# A ranked series of nanobody variants against a histidine kinase

The target was a histidine kinase from Pseudomonadota, or possibly one domain of it: MQTEVKSSPPKSDYGDLMLDAICAVDADSKCLSVKGACERIFGYTPEEMVGKYMLDLVHPEDRNRTEQSIDRVMGGYLQRYFENRYIRKDGSVVYISWSASWSEEHQVRIGVARDITDRKFDHGEIVAPQLIPEYTKYWQLSASPRRLISPNGVSIALSEQDHIVLLALMSGGECVTRKSIVSALGEDYIEYDQRRLDTQMNRLRRKVEDASGHALPVSTLRAIGYRFHEQSKICP

The starting nanobody, numbered sequentially along its chain, was: QLQLVESGGGLVQAGGSLRLSCTASGSVRVNGWFRQGPGKEREFVAYIRFDDDFTYYADSVKGRFTISRDNAKNTLYLQMNSLKSEDTAVYYCAARELSKKRGSVWGKGTRVTVSS

Backbone model:
């Protein structure tokens, strides 16, 4: 089967690189559609956003100001700059710069959202957003930076090798063989000293428990390998 | 008419606990607690997201306060533990009325006084 690749990808192929989201809402601020960087900005897919009332997603402290801005736009004002905070699906805070206008003909308000969180963070105006604010039932593994985040929100720095092992375990289902882990580490299973893996795992268990108060939920499967046995989420 | 009635306030010693309730009449999306201390502007305390019960707290109350709701009773709760004198305020709940497409509705508030 042959797949043809065009010499200049269509603009839709750049959708993952867009920095802005284009939100269409009705007169009541109910979301009709979102195009562009919807998931990166709001944490919801476009499909999840449809039907939500956008004011319910606005940071509670910014709702009054946001309603006043909306009232001006509904009255015909072309809003070129309005900044507020939203709470993403995962609970982190995003700072957004909006431009917006109301279409009387189509009965829709179009808003363009630009994520300005990096600008606010770079100028020391905010503390970095918390990815998991309180009491989750799952562990998180992050690649950039390499972190394990416990259910109670404790971030634990990982070496490259620890990240590789945890990724293999979290991706591998109910049983991850020693051979599979050693291969993920880039080593030759036949020549690899299995005691190194056991030592690494024991060190990682201790590190995680000391830092977070939670035991690393990795079970040893005698003569086979290991299993990560709690809920987990792998983040880019 | 839509009404929000807060209750559970009172006088408590520092380090103590109180549980506030906010009961709404009608179909509303009760989702937040705010407070206003003496001579201060009203400030956000806690929020619970209607769709998935995600909770969010002001930094000053994280780890001490817990918001929850009981949709069958149309009631929003705020459990306040390890109270400090800085928590002295009138506490308000907020809701969005489903028949009113925008805007928040506020209760009359319940007073919490934390003594040293």
């Amino acid at each position: 089967m042959q797949t043809e690749v065009k010499s200049s990808p269509p603009k839709s192929d750049y959708g993952d690189l867009m920095l802005d989201a284009i939100c269409a809402v009705d007169a009541d601020s109910k979301c009709l559609s979102v195009k562009g960087a919807c998931e990166r900005i709001f944490g919801y897919t476009p499909e999840e956003m449809v039907g939500k009332y956008m004011l319910d997603l606005v940071h509670p402290e910014d709702r009054n100001r946001t309603e006043q801005s909306i009232d001006r736009v509904m009255g015909g004002y072309l809003q070129r700059y309005f900044e507020n905070r939203y709470i993403r699906k995962d609970g982190s805070v995003v700072y957004i710069s909006w431009s917006a206008s109301w279409s009387e003909e189509h009965q829709v308000r179009i808003g363009v959202a630009r994520d300005i969180t990096d600008r606010k963070f770079d100028h020391g105006e905010i503390v970095a957003p918390q990815l998991i604010p309180e009491y989750t039932k799952y562990w998180q593994l992050s690649a950039s930076p390499r972190r394990l985040i416990s259910p109670n929100g404790v971030s634990i720095a990982l070496s490259e090798q620890d990240h590789i092992v945890l990724l293999a375990l979290m991706s591998g289902g109910e049983c991850v063989t020693r051979k599979s882990i050693v291969s993920a580490l880039g080593e030759d299973y036949i020549e690899y000293d299995q005691r190194r893996l056991d030592t690494q795992m024991n060190r990682l268990r201790r590190k995680v428990e000391d830092a977070s108060g939670h035991a690393l939920p990795v079970s040893t499967l005698r003569a086979i390998g290991y299993r990560f046995h709690e809920q987990s989420k792998i983040c880019p | 008419q839509l009404q929000l009635v807060e209750s559970g306030g009172g006088l408590v010693q520092a380090g103590g606990s109180l549980r506030l309730s906010c009961t709404a009449s009608g179909s509303v999306r009760v989702n937040g607690w705010f407070r206003q201390g003496p001579g201060k502007e009203r400030e956000f305390v806690a929020y619970i997201r209607f769709d998935d019960d995600f909770t969010y707290y002001a930094d000053s109350v994280k780890g001490r306060f817990t918001i929850s709701r009981d949709n069958a009773k149309n009631t929003l709760y705020l459990q306040m533990n390890s109270l400090k004198s800085e928590d002295t305020a009138v506490y308000y709940c907020a809701a969005r009325e489903l028949s009113k497409k925008r805007g928040s509705v506020w209760g009359k508030g319940t007073r919490v006084t934390v003594s040293s």

All structures and binding changes here were computed, not measured, and reflect how a prediction rated each variant's interface.

## CDR3 beside target D71 and D28

The first mutant swapped R to P at position 102, in the nanobody's third binding loop, CDR3. The arginine had rested against target I70 and formed a salt bridge with D71 on the same helix. In predicted binding, the proline mutant underperformed the starting design, which remained the template for the next swap. It could not be placed reliably on the target. Proline has neither the charge nor the reach for that salt bridge, and it may also have strained the loop.

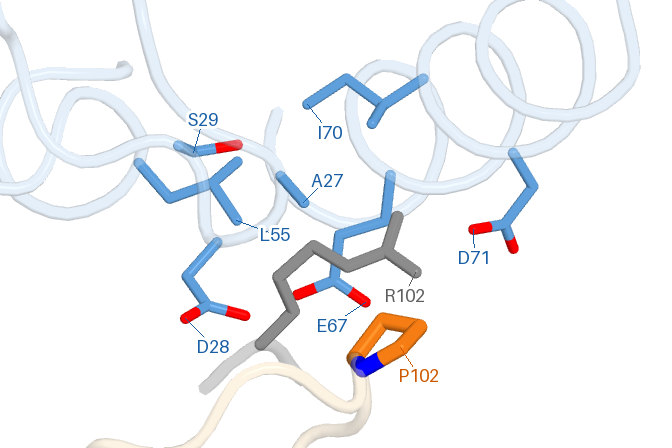
R to P at position 102, laid onto the earlier pose, with the old side chain gray, the new one orange and target residues including I70 and D71 blue. The close-ups each come from a single predicted structure, whose polar contacts are dashed; the discussion ignores those that don't recur across predictions.

Next door, K went to S at position 101, where the lysine had only grazed target D28. Predicted binding went up, and this mutant became the template. The serine hydrogen-bonded to the backbone of target D28 and sat against both D28 and Y53. A short side chain probably fitted closer to these target loops than the long lysine could.

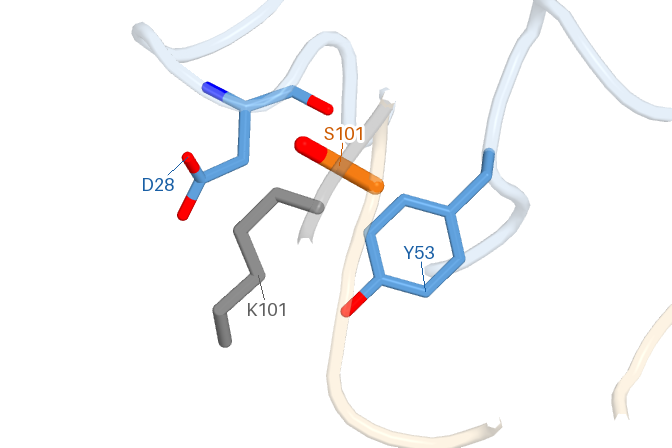
K to S at position 101 beside target D28 and Y53, with the old binder laid onto the new pose.

## CDR2 at target residues 87 to 91, and the neighbouring loops

In CDR2, R was swapped to K at position 49. The arginine had donated hydrogen bonds to the backbone of target R88 and K89. Computed affinity worsened sharply, and R49 stayed. No dependable pose emerged, but positive charge alone was apparently not enough. Lysine is shorter and lacks the flat, forked end with which arginine can span neighbouring carbonyls.

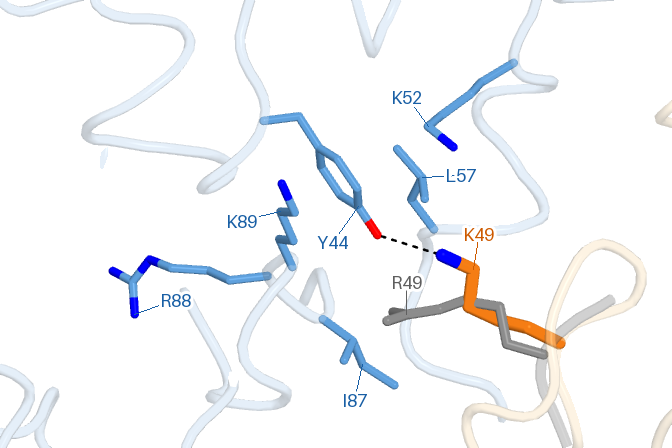
R to K at position 49, with target Y44, K52, R88 and K89.

R to F at position 49 put an aromatic ring in place of that same link to the target backbone. The expected effect was much weaker binding, so the template was unchanged. The mutant's position on the target was uncertain. Phenylalanine's side chain cannot donate hydrogen bonds, which plausibly made it a poor partner for this polar spot.

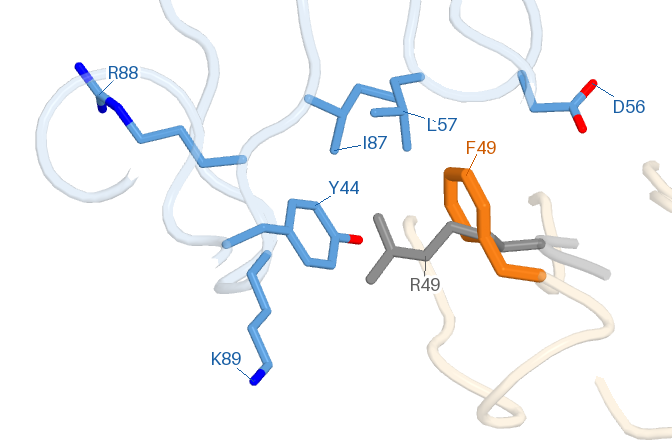
R to F at position 49, with target Y44, I87, R88 and K89.

Back in CDR3, G went to I at position 103, where the glycine backbone had hydrogen-bonded to target E67. The mutant roughly matched the template in predicted binding and was not carried forward. The isoleucine found no lasting contact, and binder F34 came off target P60. However, binder S104 now bonded to target E67, and binder R102 to the backbone of target A27. The loop seemed to have traded one set of contacts for another of similar worth.

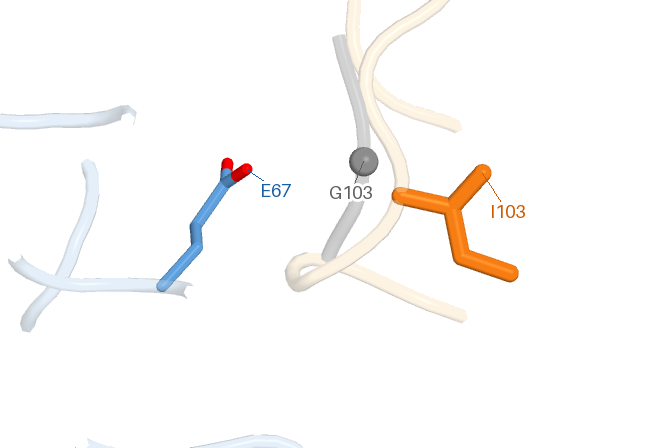
G to I at position 103, with target E67.

The next swap was F to Y at position 54, a CDR2 residue whose ring had lain against target G91. Modelled binding dropped steeply, and F54 was retained. There was no trustworthy pose to inspect. Since tyrosine adds only a hydroxyl, my guess was that this group lacked either room or a hydrogen-bond partner against the target strand.

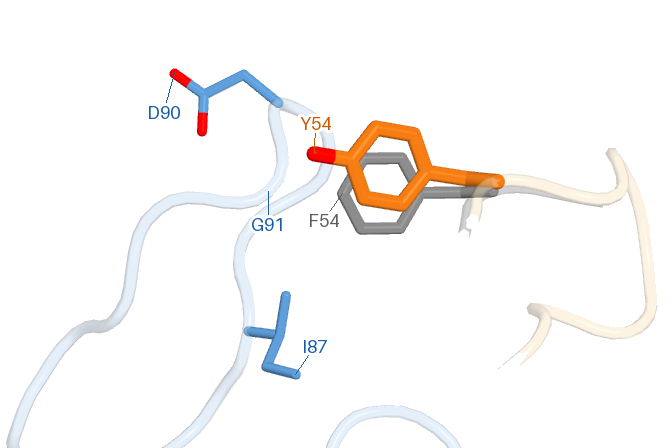
F to Y at position 54, laid onto the earlier pose near target I87, D90 and G91.

R to I at position 49 replaced the hydrogen-bond donor to target R88 and K89 with a branched hydrocarbon. Predicted affinity worsened, and the template kept its arginine. This mutant settled into no clear pose, and isoleucine was presumably too short and too nonpolar to do the arginine's job.

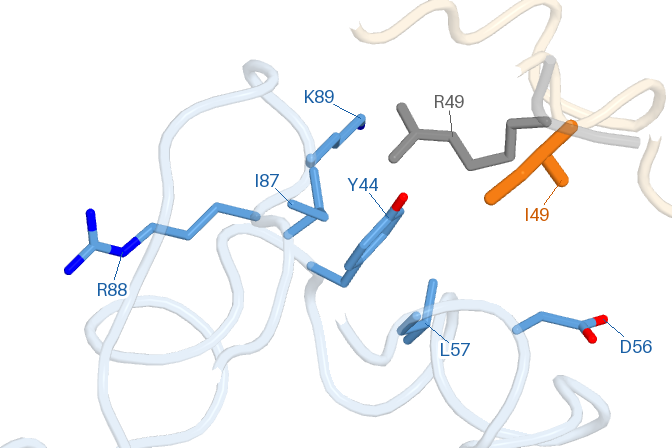
R to I at position 49, with target Y44, L57, R88 and K89.

R to W at position 49 offered that stretch of target backbone a large ring with an NH group. The predicted effect was far weaker binding, and the swap was dropped. The complex was again poorly defined. Bulk and a donor apparently could not stand in for arginine's combination of reach, flexibility and charge.

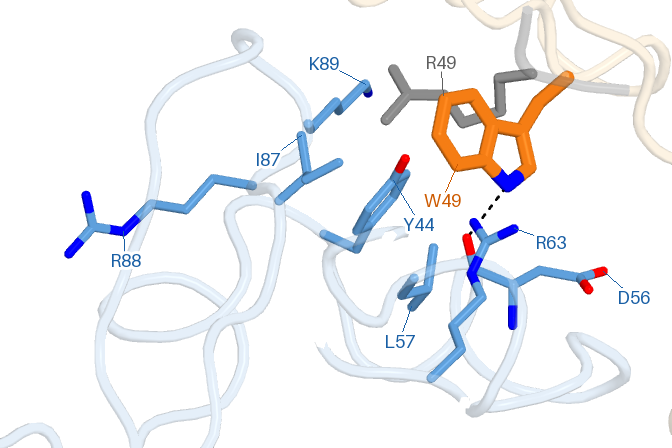
R to W at position 49, with target Y44, D56, R88 and K89.

In CDR1, V was swapped to T at position 30, which had made no consistent contact with the target. The mutant was level with the template in computed binding, and V30 stayed. Threonine made no consistent contact either. The two residues are nearly the same shape, so the interface probably had little to adjust to.

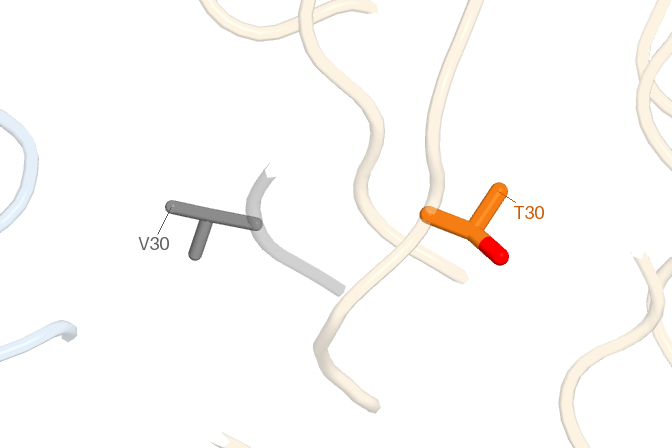
V to T at position 30, with the old binder laid onto the new pose and no target residue close enough to draw.

Then came F to M at position 54, exchanging the ring on target G91 for a flexible chain. Predicted binding stayed about where it was, and the template kept F54. Methionine touched target I87 as well as G91. Binder R49 gained a hydrogen bond to the I87 backbone, while binder G103 lost its bond to target E67. Taken with the tyrosine result, this suggested that a nonpolar side chain mattered more here than an aromatic one.

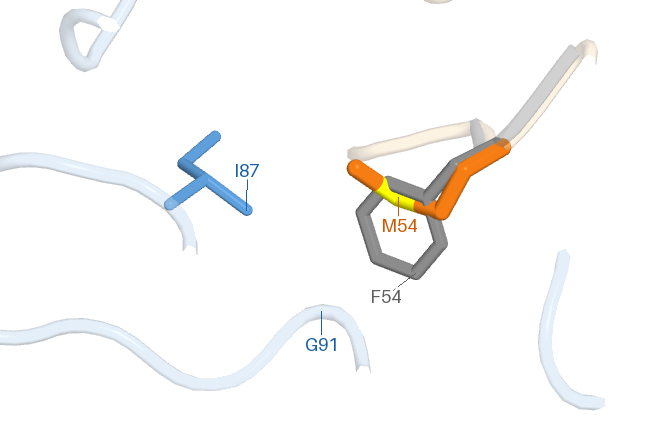
F to M at position 54 beside target I87 and G91, with the old binder laid onto the new pose.

## CDR1 and CDR2 around target residues 44 to 59

N went to M at position 31, where the CDR1 asparagine had no regular partner on the target. Predicted affinity improved greatly, and the mutant became the template, now carrying M31 and S101.

The methionine had no regular partner either, but the nanobody shifted on the target. Binder D52 gained a salt bridge to target K52, and binder F54 reached target I87. Binder R49 left the backbone of target R88 and K89 and came near the like-charged K52, while binder F34 lost touch with target P60. Direct contacts at position 31 did not explain the result. The methionine may have changed the packing within the nanobody, and so the way its loops met the target.

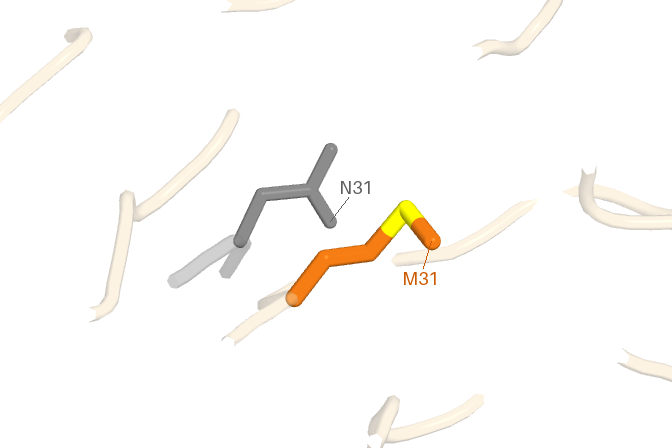
N to M at position 31, with no target residue close enough to draw.

R to I at position 49 was tried again in this new setting, where the arginine hydrogen-bonded to target Y44 and lay close to target K52. The mutant fell short of the template in modelled binding and was set aside. Isoleucine only brushed target D56, and the salt bridge from binder D51 to target K52 disappeared. Any relief from separating the positive charges was probably outweighed by the lost polar contacts.

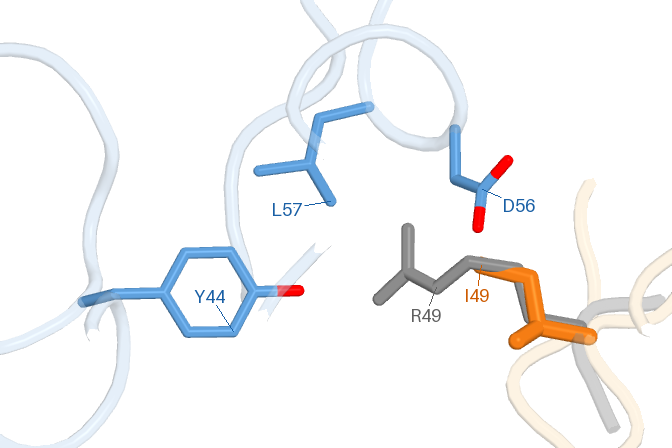
R to I at position 49, with target Y44, D56 and L57.

Just past CDR2, Y was swapped to R at position 56. The tyrosine had leaned on target H59 and I87. Predicted binding fell a long way, so Y56 stayed. No convincing pose was found, but a histidine ring and an isoleucine likely suited a flat aromatic partner better than a long, charged one.

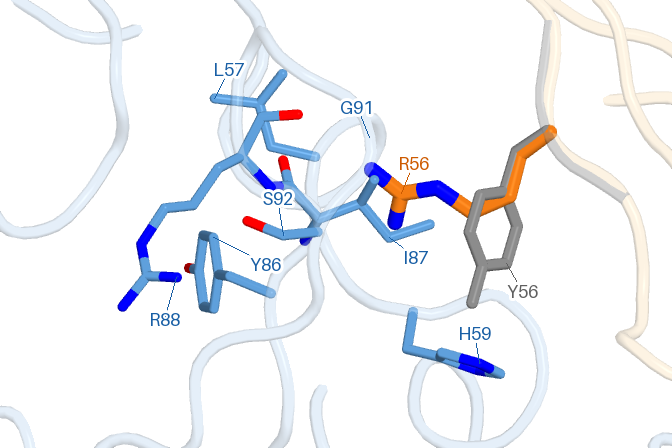
Y to R at position 56, laid onto the earlier pose near target H59, I87 and G91.

R to E at position 49 reversed the charge of the residue that bonded to target Y44 and sat near target K52. Computed affinity was far worse, and the template stood. The mutant could not be positioned with any certainty. Glutamate might have paired with K52, but it is shorter than arginine and would have added negative charge near target D56 and binder D51 and D52.

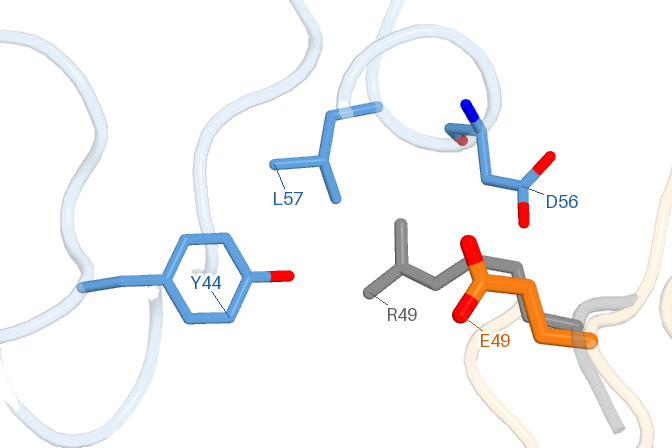
R to E at position 49, laid onto the earlier pose near target Y44, D56 and L57.

## CDR3 and CDR1 around target Y53, D56 and R63

S to A at position 101 removed the hydroxyl from a residue that, in this template, nestled against target D28 and Y53. Binding was predicted to be neither stronger nor weaker to any real degree, and S101 was kept. Alanine still touched D28, though no longer Y53. This suggested that serine's earlier advantage over lysine owed more to small size than to hydrogen bonding.

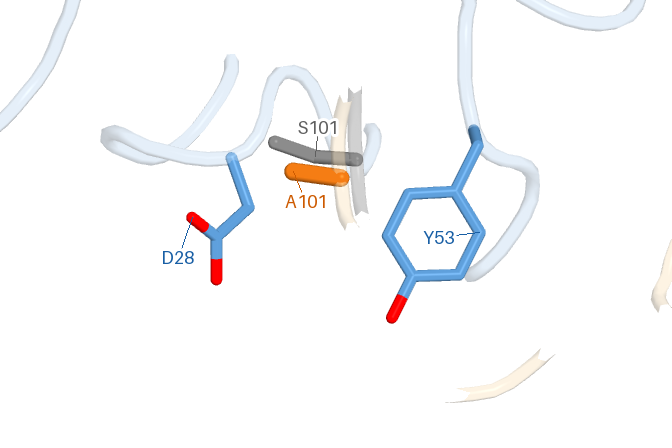
S to A at position 101, with target D28 and Y53.

Near the start of CDR3, R went to Q at position 96. The arginine had formed salt bridges with target D56 and E67 while lying close to target R63. The mutant was predicted to outbind the template and took its place. Glutamine lay against R63 and hydrogen-bonded to it. Binder F44 also gained a backbone hydrogen bond to target E61, and binder Y47 bonded to the backbone of target D56. Turning a repulsion into a hydrogen bond probably let the nanobody seat better, enough to repay the lost salt bridges.

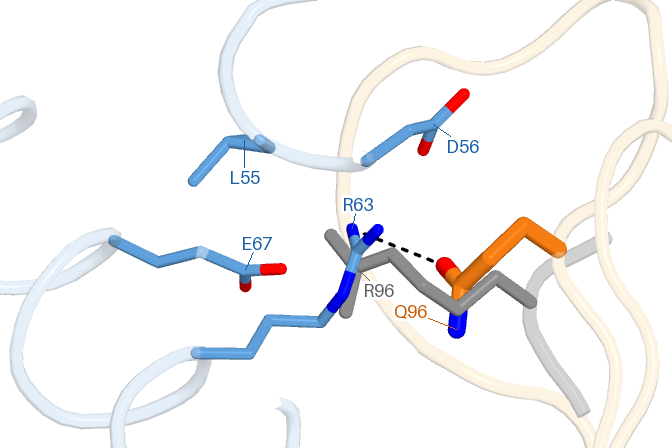
R to Q at position 96, with target L55, D56, R63 and E67.

In CDR1, R was swapped to W at position 29. This arginine also lay near target R63, while running along target Y53 and D56 and forming a salt bridge with the latter. Predicted binding went down sharply, and R29 was retained. With no reliable pose, I could only infer that losing the salt bridge, accommodating a rigid ring, or both cost more than the nearby positive charge had.

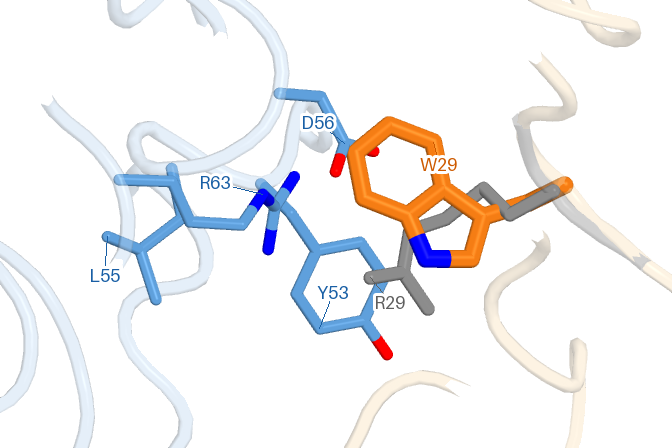
R to W at position 29, laid onto the earlier pose near target Y53, D56 and R63.

## The whole interface

The best design carried three swaps: N to M at position 31, R to Q at position 96 and K to S at position 101. Its predicted binding was far better than that of the start, and its interface was modelled with confidence.

Its sequence was: QLQLVESGGGLVQAGGSLRLSCTASGSVRVMGWFRQGPGKEREFVAYIRFDDDFTYYADSVKGRFTISRDNAKNTLYLQMNSLKSEDTAVYYCAAQELSKSRGSVWGKGTRVTVSS

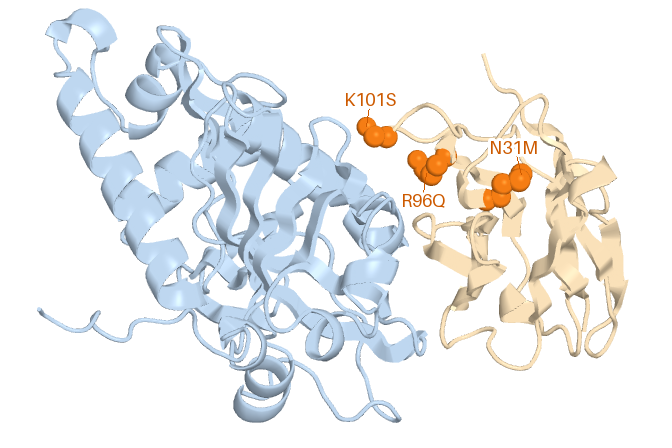
The final complex, with the target pale blue, the binder pale orange and the side chains that differ from the start as orange spheres.

The predictions favored a binder that combined a nonpolar patch with well-placed charges. Binder F34, F44 and Y47 covered target P60, while Y47, F54 and Y56 gathered around target I87. Salt bridges joined binder R29 to target D56, binder D51 and D52 to target K52, and binder R102 to target D71. Positions 34, 44, 47, 51 and 52 were never varied, so their importance rested on the modelled contacts alone.

Among the binder positions tested, the predictions favored arginine at 29, at 102 and especially at 49, where even lysine was no substitute. They preferred tyrosine at 56, phenylalanine or methionine at 54, a small residue at 101, and neutral, polar glutamine at 96 opposite target R63. Methionine at 31 was strongly favored, apparently for an indirect reason, while 30 and 103 each tolerated the one swap tried.

They argued against proline at 102, a ring hydroxyl at 54, arginine at 56 and tryptophan at 29. They also cautioned against replacing an arginine merely because a like charge lay nearby: doing so improved predicted binding at 96, but the replacements tried at 29 and 49 all weakened it.